An arginine stands out on one of this target's loops, its long, charged side chain next in line after two histidines and a leucine. The target is a Halobacteria protein annotated as pyrrolo-quinoline quinone, possibly just one domain of it, and the binder was a three-helix minibinder of 63 residues. All structures and binding effects here came from computation, not measurement.

Target: MLFLERTGEVGWTRNLGGPLSAVGATAGTAYLGAATEELLALETATGTVAWRGSLANTVFARPLATADRVYVGGADYTLRAFDPASSQQLWRDDLGNAVTHGPMQVGDRLVTLVGGTHHLRGSSGTIPFDPTVLYIHEQDGTRIREVRFDDKSFDGGSIEWAQAAGETVYLGQMHGLTRIAPEAITDA

Starting binder: SSSLTEWLVLNHLFRKLGLKVPTKDYELFMDYFVEKSEKNPDMEVEEVVKEVYKEVKELKKKQ

Backbone model:
Amino acid sequence: MLFLERTGEVGWTRNLGGPLSAVGATAGTAYLGAATEELLALETATGTVAWRGSLANTVFARPLATADRVYVGGADYTLRAFDPASSQQLWRDDLGNAVTHGPMQVGDRLVTLVGGTHHLRGSSGTIPFDPTVLYIHEQDGTRIREVRFDDKSFDGGSIEWAQAAGETVYLGQMHGLTRIAPEAITDA
Amino acid sequence: SSSLTEWLVLNHLFRKLGLKVPTKDYELFMDYFVEKSEKNPDMEVEEVVKEVYKEVKELKKKQ
């Protein structure tokens, strides 16, 4: 019986001043990247900004929040970890290109995509961010592996996104899909 | 209005081409970019960006 008007109740609304990433959250804190070159930490109950982490370029990819650390990739070519309690930057790794997807958690490892192929409104063509590289890190910031993708890498064309699912990461392509072998993530 | 993807791509292109554009001008830049790209579909993206940069820079000098 659903003939009554549908009512939604807004808990809170906040103007955060610019384009925002997708949200990564814990029970008490929501994390999102901003085009203003910041990681924003918001209290989920009120929407107030608890703290801000500074980067040197756009935070495009969804932050990854865990109990001990919040991880963020930047268009400044960095992967960083912040302490959620103190807002202190715990570590940073300088990567080969802008972070566009991740970090994503697979087991105890972090998986981060840099580069990929993008689209810009008005253009008939695509904009590749070369090189495209998948990075594997331990949660303490130790870089384990790099998987580089050349311009003729796989059936299905250029890589456009990456997403963790189950034991591994999938790469979305213009015309296809690639599954990363779990051993590429788990092996030392 | 500009999206997060547009900001990401503009930041990448400006860094690659050695161009400096304040983020407050990104919406203006995108307006000029879209118009020029649509009028010149055979023009490469980087060429369009360089031409729009000159136009926006000249416009800002008159302010």

Each mutant was built on the incumbent, the best design so far. Mutated positions are the binder's, and residues written like R121 are the target's unless marked otherwise.

## Mutant 1

The mutations were T to E at position 5 and E to D at position 6, in helix 1, and V to F at position 34, in helix 2. Threonine had grazed F60 and H119, glutamate had met L120 and salt-bridged R121, and valine had touched R121 and G122.

The trio helped predicted binding and was kept. The new glutamate reached H118 and hydrogen-bonded to H119's backbone, aspartate bonded to R121's backbone, and phenylalanine kept valine's partners. Gripping the loop's backbone may have outweighed the lost salt bridge.

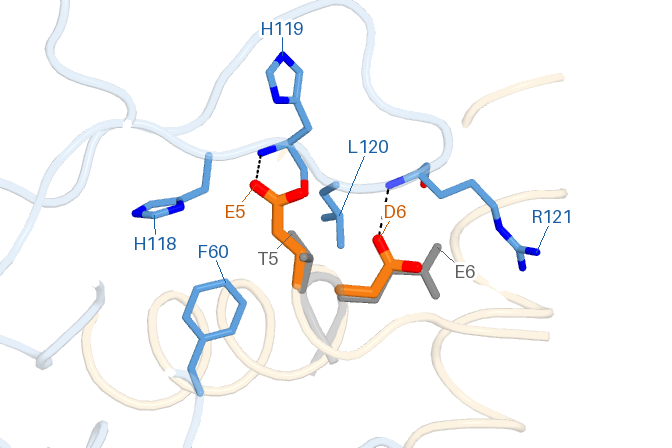
Mutations at positions 5 and 6 near F60 and H118 to R121, with old side chains gray, new ones orange and target residues blue. Here and below, any dashes link polar atoms that lie close in one sampled model; only those that persist from model to model count as bonds in the text.

## Mutant 2

Next came L to F at position 8, R to H at position 15 and T to A at position 23. Leucine had rested on F60 and F129, arginine on Y77, and threonine had brushed E37.

Predicted binding suffered. Phenylalanine added T100 and H118, but the binder's L4 left P19 and S21, so the ring may have displaced helix 1.

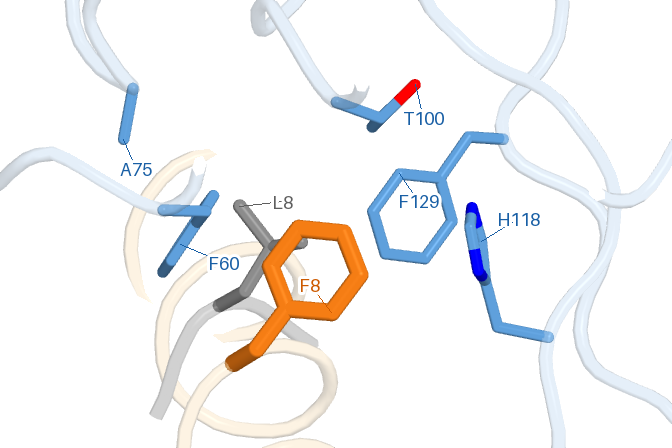
L to F at position 8, among F60, T100, H118 and F129.

## Mutant 3

W to Y at position 7, where tryptophan lay on P19 and A35, joined L to F at position 8 and R to H at position 15.

This mutant was expected to fall short of the incumbent. Tyrosine and histidine kept their predecessors' partners and phenylalanine gained several, so the contacts offered no explanation.

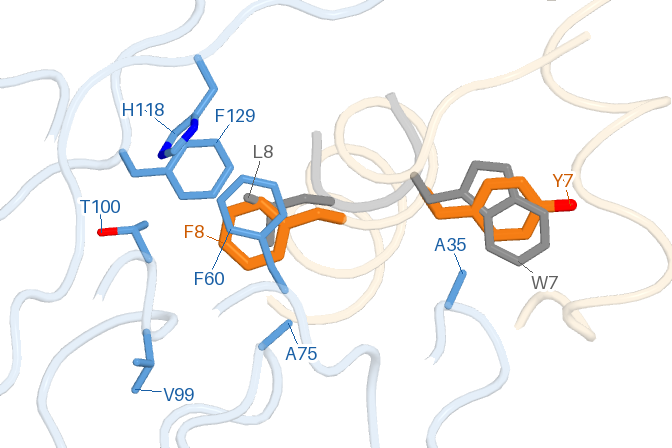
W to Y at position 7 and L to F at position 8, near A35, F60 and F129.

## Mutant 4

L to F at position 8 and R to H at position 15 were tried as a pair, replacing the residues on F60, F129 and Y77.

The computed outcome was a loss. Histidine scarcely reached Y77, and the binder's L4 left S21 and A35, again suggesting a shifted helix.

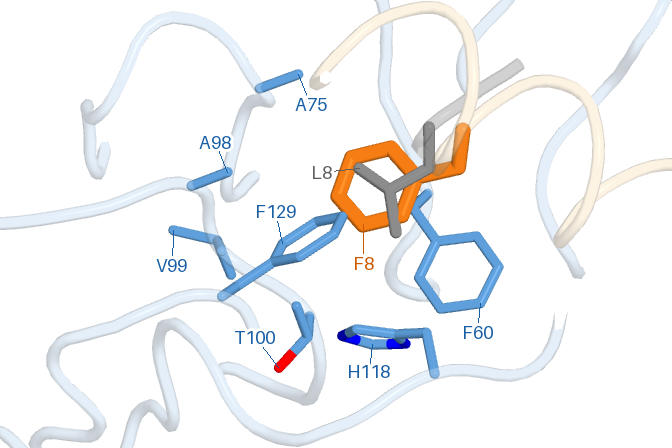
L to F at position 8, beside F60, A98, T100 and F129.

## Mutant 5

S to K at position 3 replaced a serine skimming P19, and F to E at position 33 replaced a ring against L120 and G122.

The modelled complex was likely looser than the incumbent's. Lysine settled on P19, while glutamate retained only L120, probably a poor neighbor for a charge.

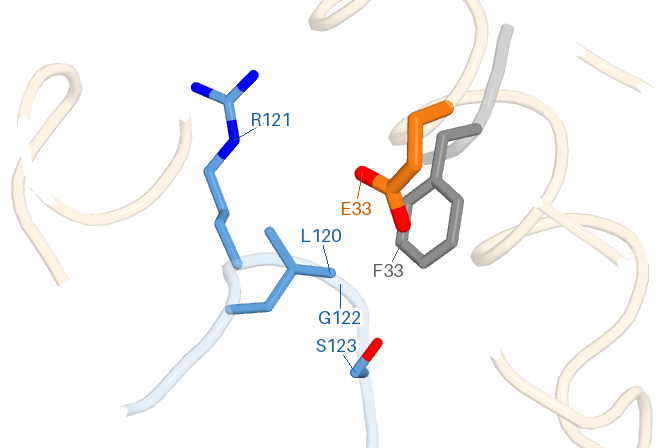
F to E at position 33, near L120 and G122.

## Mutant 6

W to Y at position 7 returned with F to I at position 34. The old rings had covered P19 and A35, and R121 and G122, respectively.

The pair helped predicted binding and was carried forward. Tyrosine held both partners, isoleucine kept R121, and the binder's N11, T23 and M30 gained contacts. Smaller side chains perhaps let both helices settle closer.

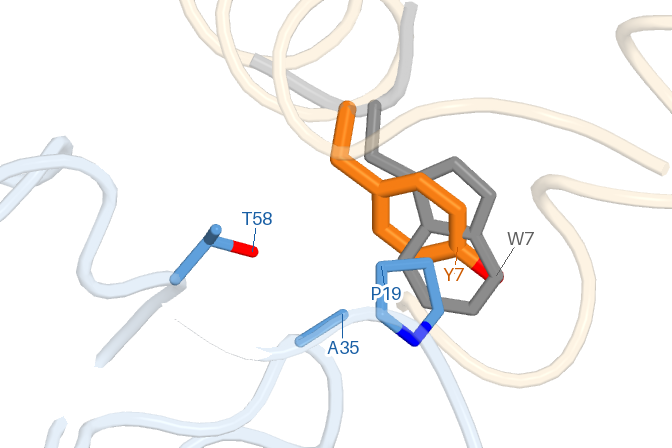
W to Y at position 7, near P19, A35 and T58.

## Mutant 7

N to G at position 11 accompanied R to H at position 15. Asparagine had bonded to N57 and touched A75, while arginine lay along D76 and Y77.

Predicted binding improved, making this the incumbent. Glycine's backbone bonded to N57, histidine to D76's backbone, and the binder's H12 to Y77. Histidine at position 15 had previously appeared only in losing mutants with phenylalanine at position 8. Here, removing the asparagine side chain may have let it approach more closely.

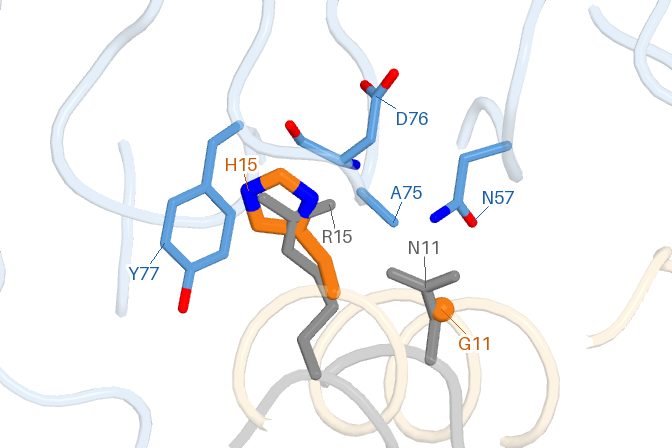
N to G at position 11 and R to H at position 15, by N57, D76 and Y77.

## Mutant 8

The mutations were L to I at position 4, H to K at position 12 and H to F at position 15. Leucine had touched P19, L20 and F60. The first histidine had bonded to Y77 and N97, the second to D76's backbone.

The mutant was expected to fall far short of the incumbent. Isoleucine kept only F60 and all three hydrogen bonds vanished, plausibly loosening both ends of helix 1.

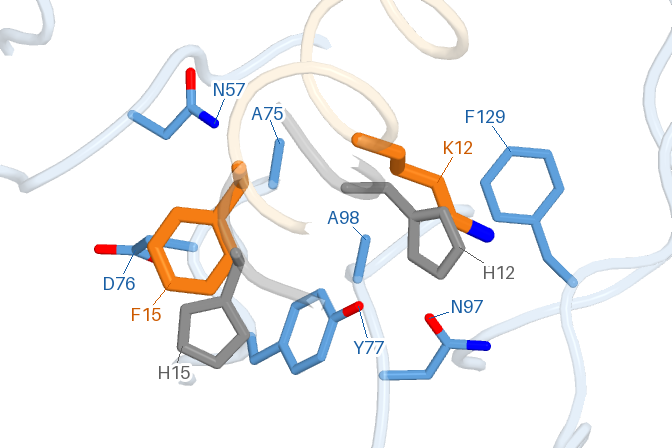
H to K at position 12 and H to F at position 15, around D76, Y77 and N97.

## Mutant 9

L to F at position 8 came with I to F at position 34. Leucine now nestled among F60, A75, H118 and F129, and isoleucine touched R121.

The predicted result was a loss. Both rings gained neighbors, but the binder's H12 lost its bond to N97, a possible cost of crowding.

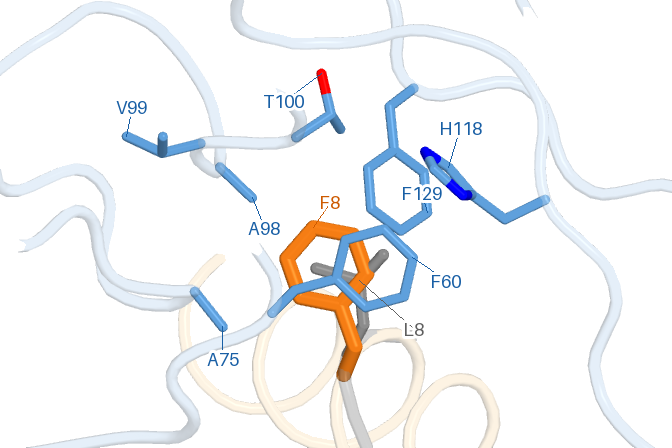
L to F at position 8, among F60, A75, H118 and F129.

## Mutant 10

This mutant combined L to E at position 4, V to A at position 9 and P to Q at position 22. Leucine had covered P19, L20 and F60, valine had met L120, I127 and F129, and proline had grazed E37.

The complex was predicted to be far looser, and the binder could not be placed reliably. Charging one hydrophobic contact and shrinking another may have been responsible.

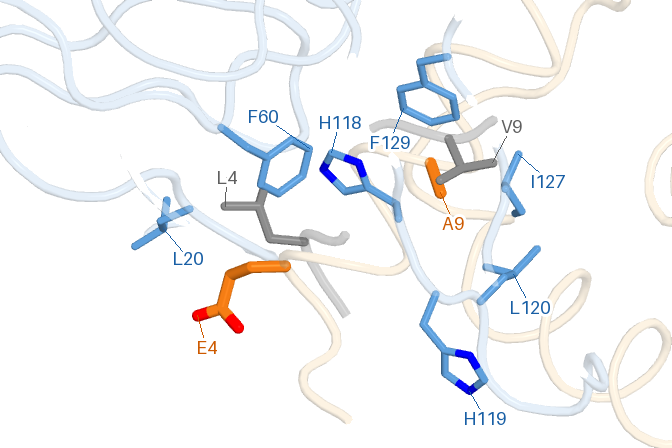
L to E at position 4 and V to A at position 9, near L20, F60, I127 and F129.

## Mutant 11

D to N at position 6, H to E at position 15 and Y to W at position 26 came together. Aspartate and histidine had bonded to the backbones of R121 and D76, while tyrosine skimmed N57 and T58.

They hurt predicted binding badly. Asparagine and tryptophan preserved the old contacts, but glutamate lost the hydrogen bond and may have been repelled by D76.

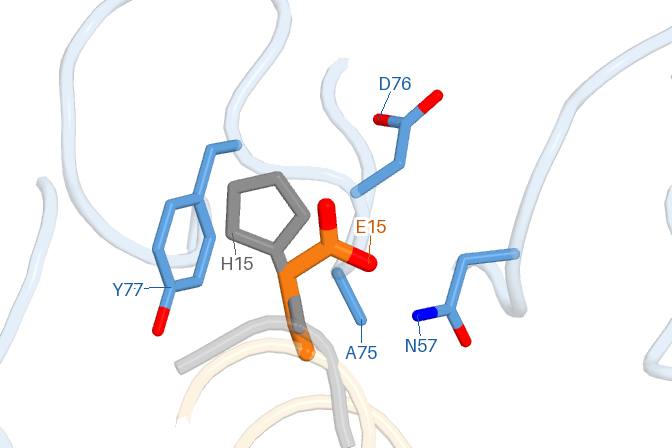
H to E at position 15, beside D76 and Y77.

## Mutant 12

L to F at position 8, in the F60 and F129 pocket, was paired with Y to K at position 26, where tyrosine brushed N57 and T58.

Modelled binding suffered, although lysine formed a salt bridge with E37. The binder's H12 again lost its N97 bond, consistent with an oversized neighbor.

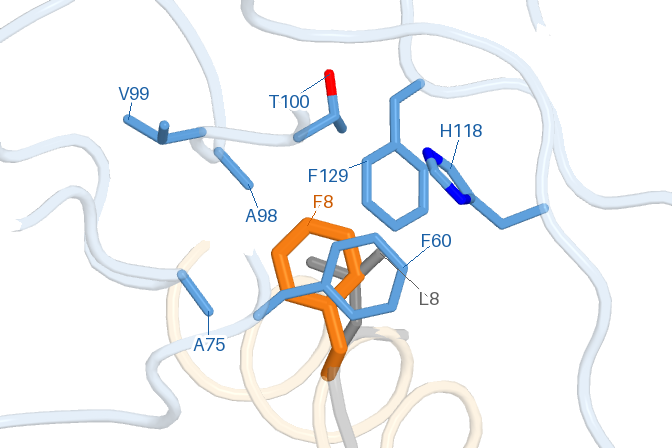
L to F at position 8, near F60, V99, T100 and F129.

## Mutant 13

L to G at position 8 removed the side chain in that pocket, and S to F at position 37 replaced a serine grazing G122.

This mutant was expected to trail the incumbent by far. Phenylalanine found G125 and I127, but glycine made only glancing contacts, probably leaving a cavity and a less stable helix.

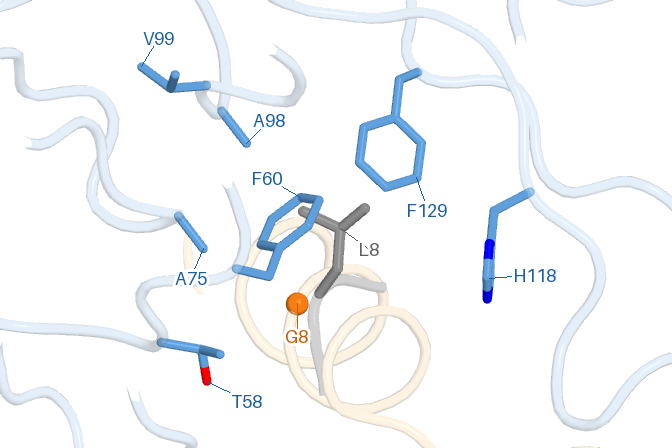
L to G at position 8, facing F60, A75 and F129.

## Mutant 14

S to G at position 1 accompanied I to F at position 34. Serine's backbone had bonded to R121, which isoleucine also touched.

The computed outcome was a loss. Phenylalanine added G122, but glycine held no lasting contact, perhaps because the terminus became more mobile.

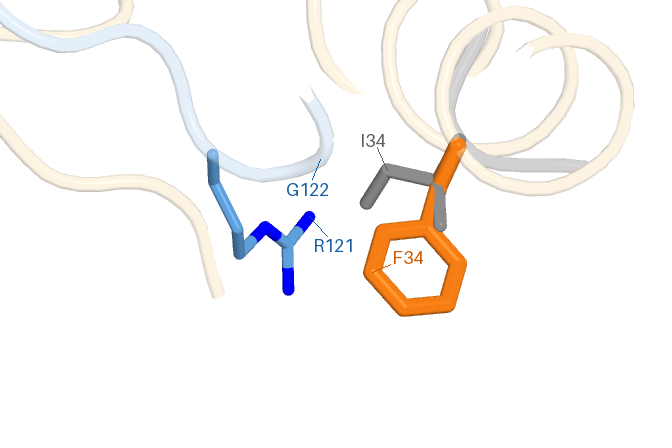
I to F at position 34, by R121 and G122.

## Mutant 15

H to T at position 12 came with M to W at position 30. Histidine had bonded to Y77 and N97, and methionine had spanned L120 and R121.

The modelled complex was likely much looser. Threonine made neither bond, presumably lacking the reach. Tryptophan lost L120, and the binder's D6 came off the same loop.

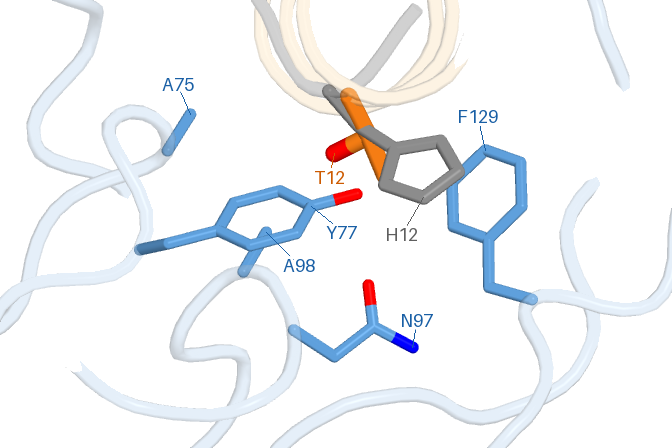
H to T at position 12, near Y77, N97 and F129.

## Mutant 16

H to L at position 12 removed the partner of Y77 and N97, and Y to A at position 26 removed a ring skimming N57 and T58.

Predicted binding was badly hurt, and no trustworthy arrangement emerged. Leucine's side chain cannot hydrogen-bond, a plausible cause, though losing tyrosine may also have destabilized the binder.

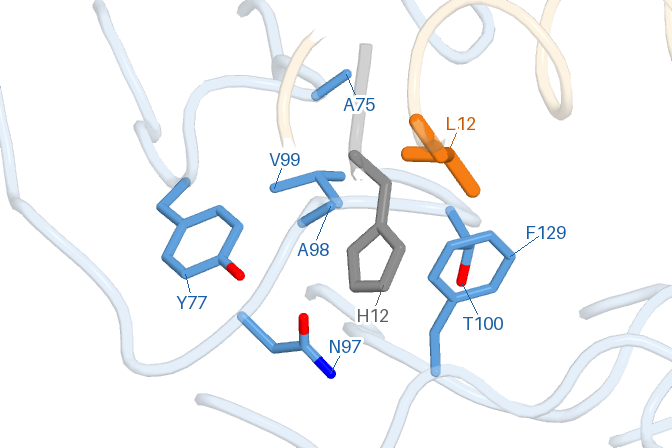
H to L at position 12, near Y77, N97 and A98.

## Mutant 17

L to V at position 4 was paired with H to Y at position 15. Leucine had rested on P19, L20 and F60, and histidine had bonded to D76's backbone.

Predicted binding suffered greatly. Valine made no stable contact, apparently too short, while tyrosine stayed against D76 and Y77 without the bond.

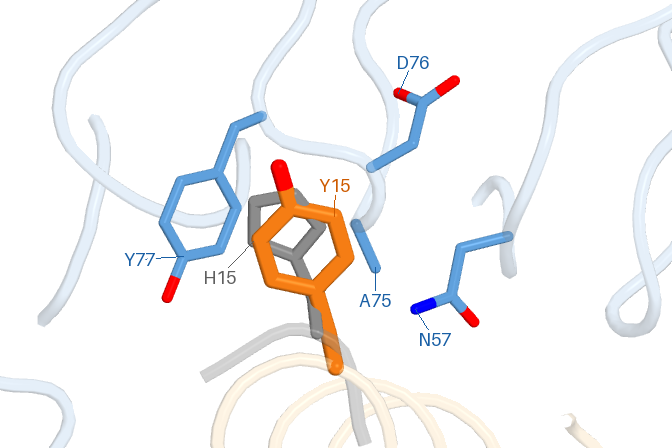
H to Y at position 15, beside D76 and Y77.

## What the predictions favor

The best design was mutant 7, computed to bind far better than the start, with a confidently modelled interface.

Final binder: SSSLEDYLVLGHLFHKLGLKVPTKDYELFMDYFIEKSEKNPDMEVEEVVKEVYKEVKELKKKQ

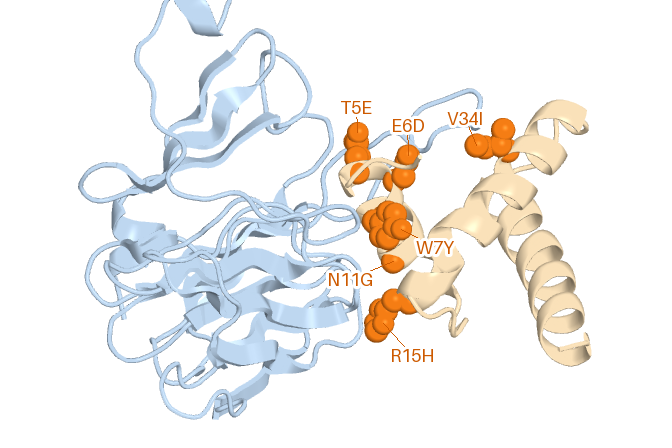
The final complex, with the target pale blue, the binder pale orange and side chains changed from the start as orange spheres.

Mutations always came in groups, so individual preferences remain inferences. The predictions favor a hydrophobic stripe on helix 1: leucine at position 4 for P19, L20 and F60, leucine at 8 between F60 and F129, and valine at 9 for L120, I127 and F129. Around it they favor tyrosine at 7, glycine at 11, and histidines at 12 and 15 to hydrogen-bond with Y77, N97 and D76's backbone. The loop from H118 to R121 suits glutamate at 5 and aspartate at 6 along its backbone, with methionine at 30, phenylalanine at 33 and isoleucine at 34 against L120 and R121.

They argue against shortening or branching position 4 near its backbone, enlarging or emptying position 8, replacing either histidine, and putting acidic side chains at 4, 15 or 33. On this target, they favor a close fit with intact hydrogen bonds over extra bulk.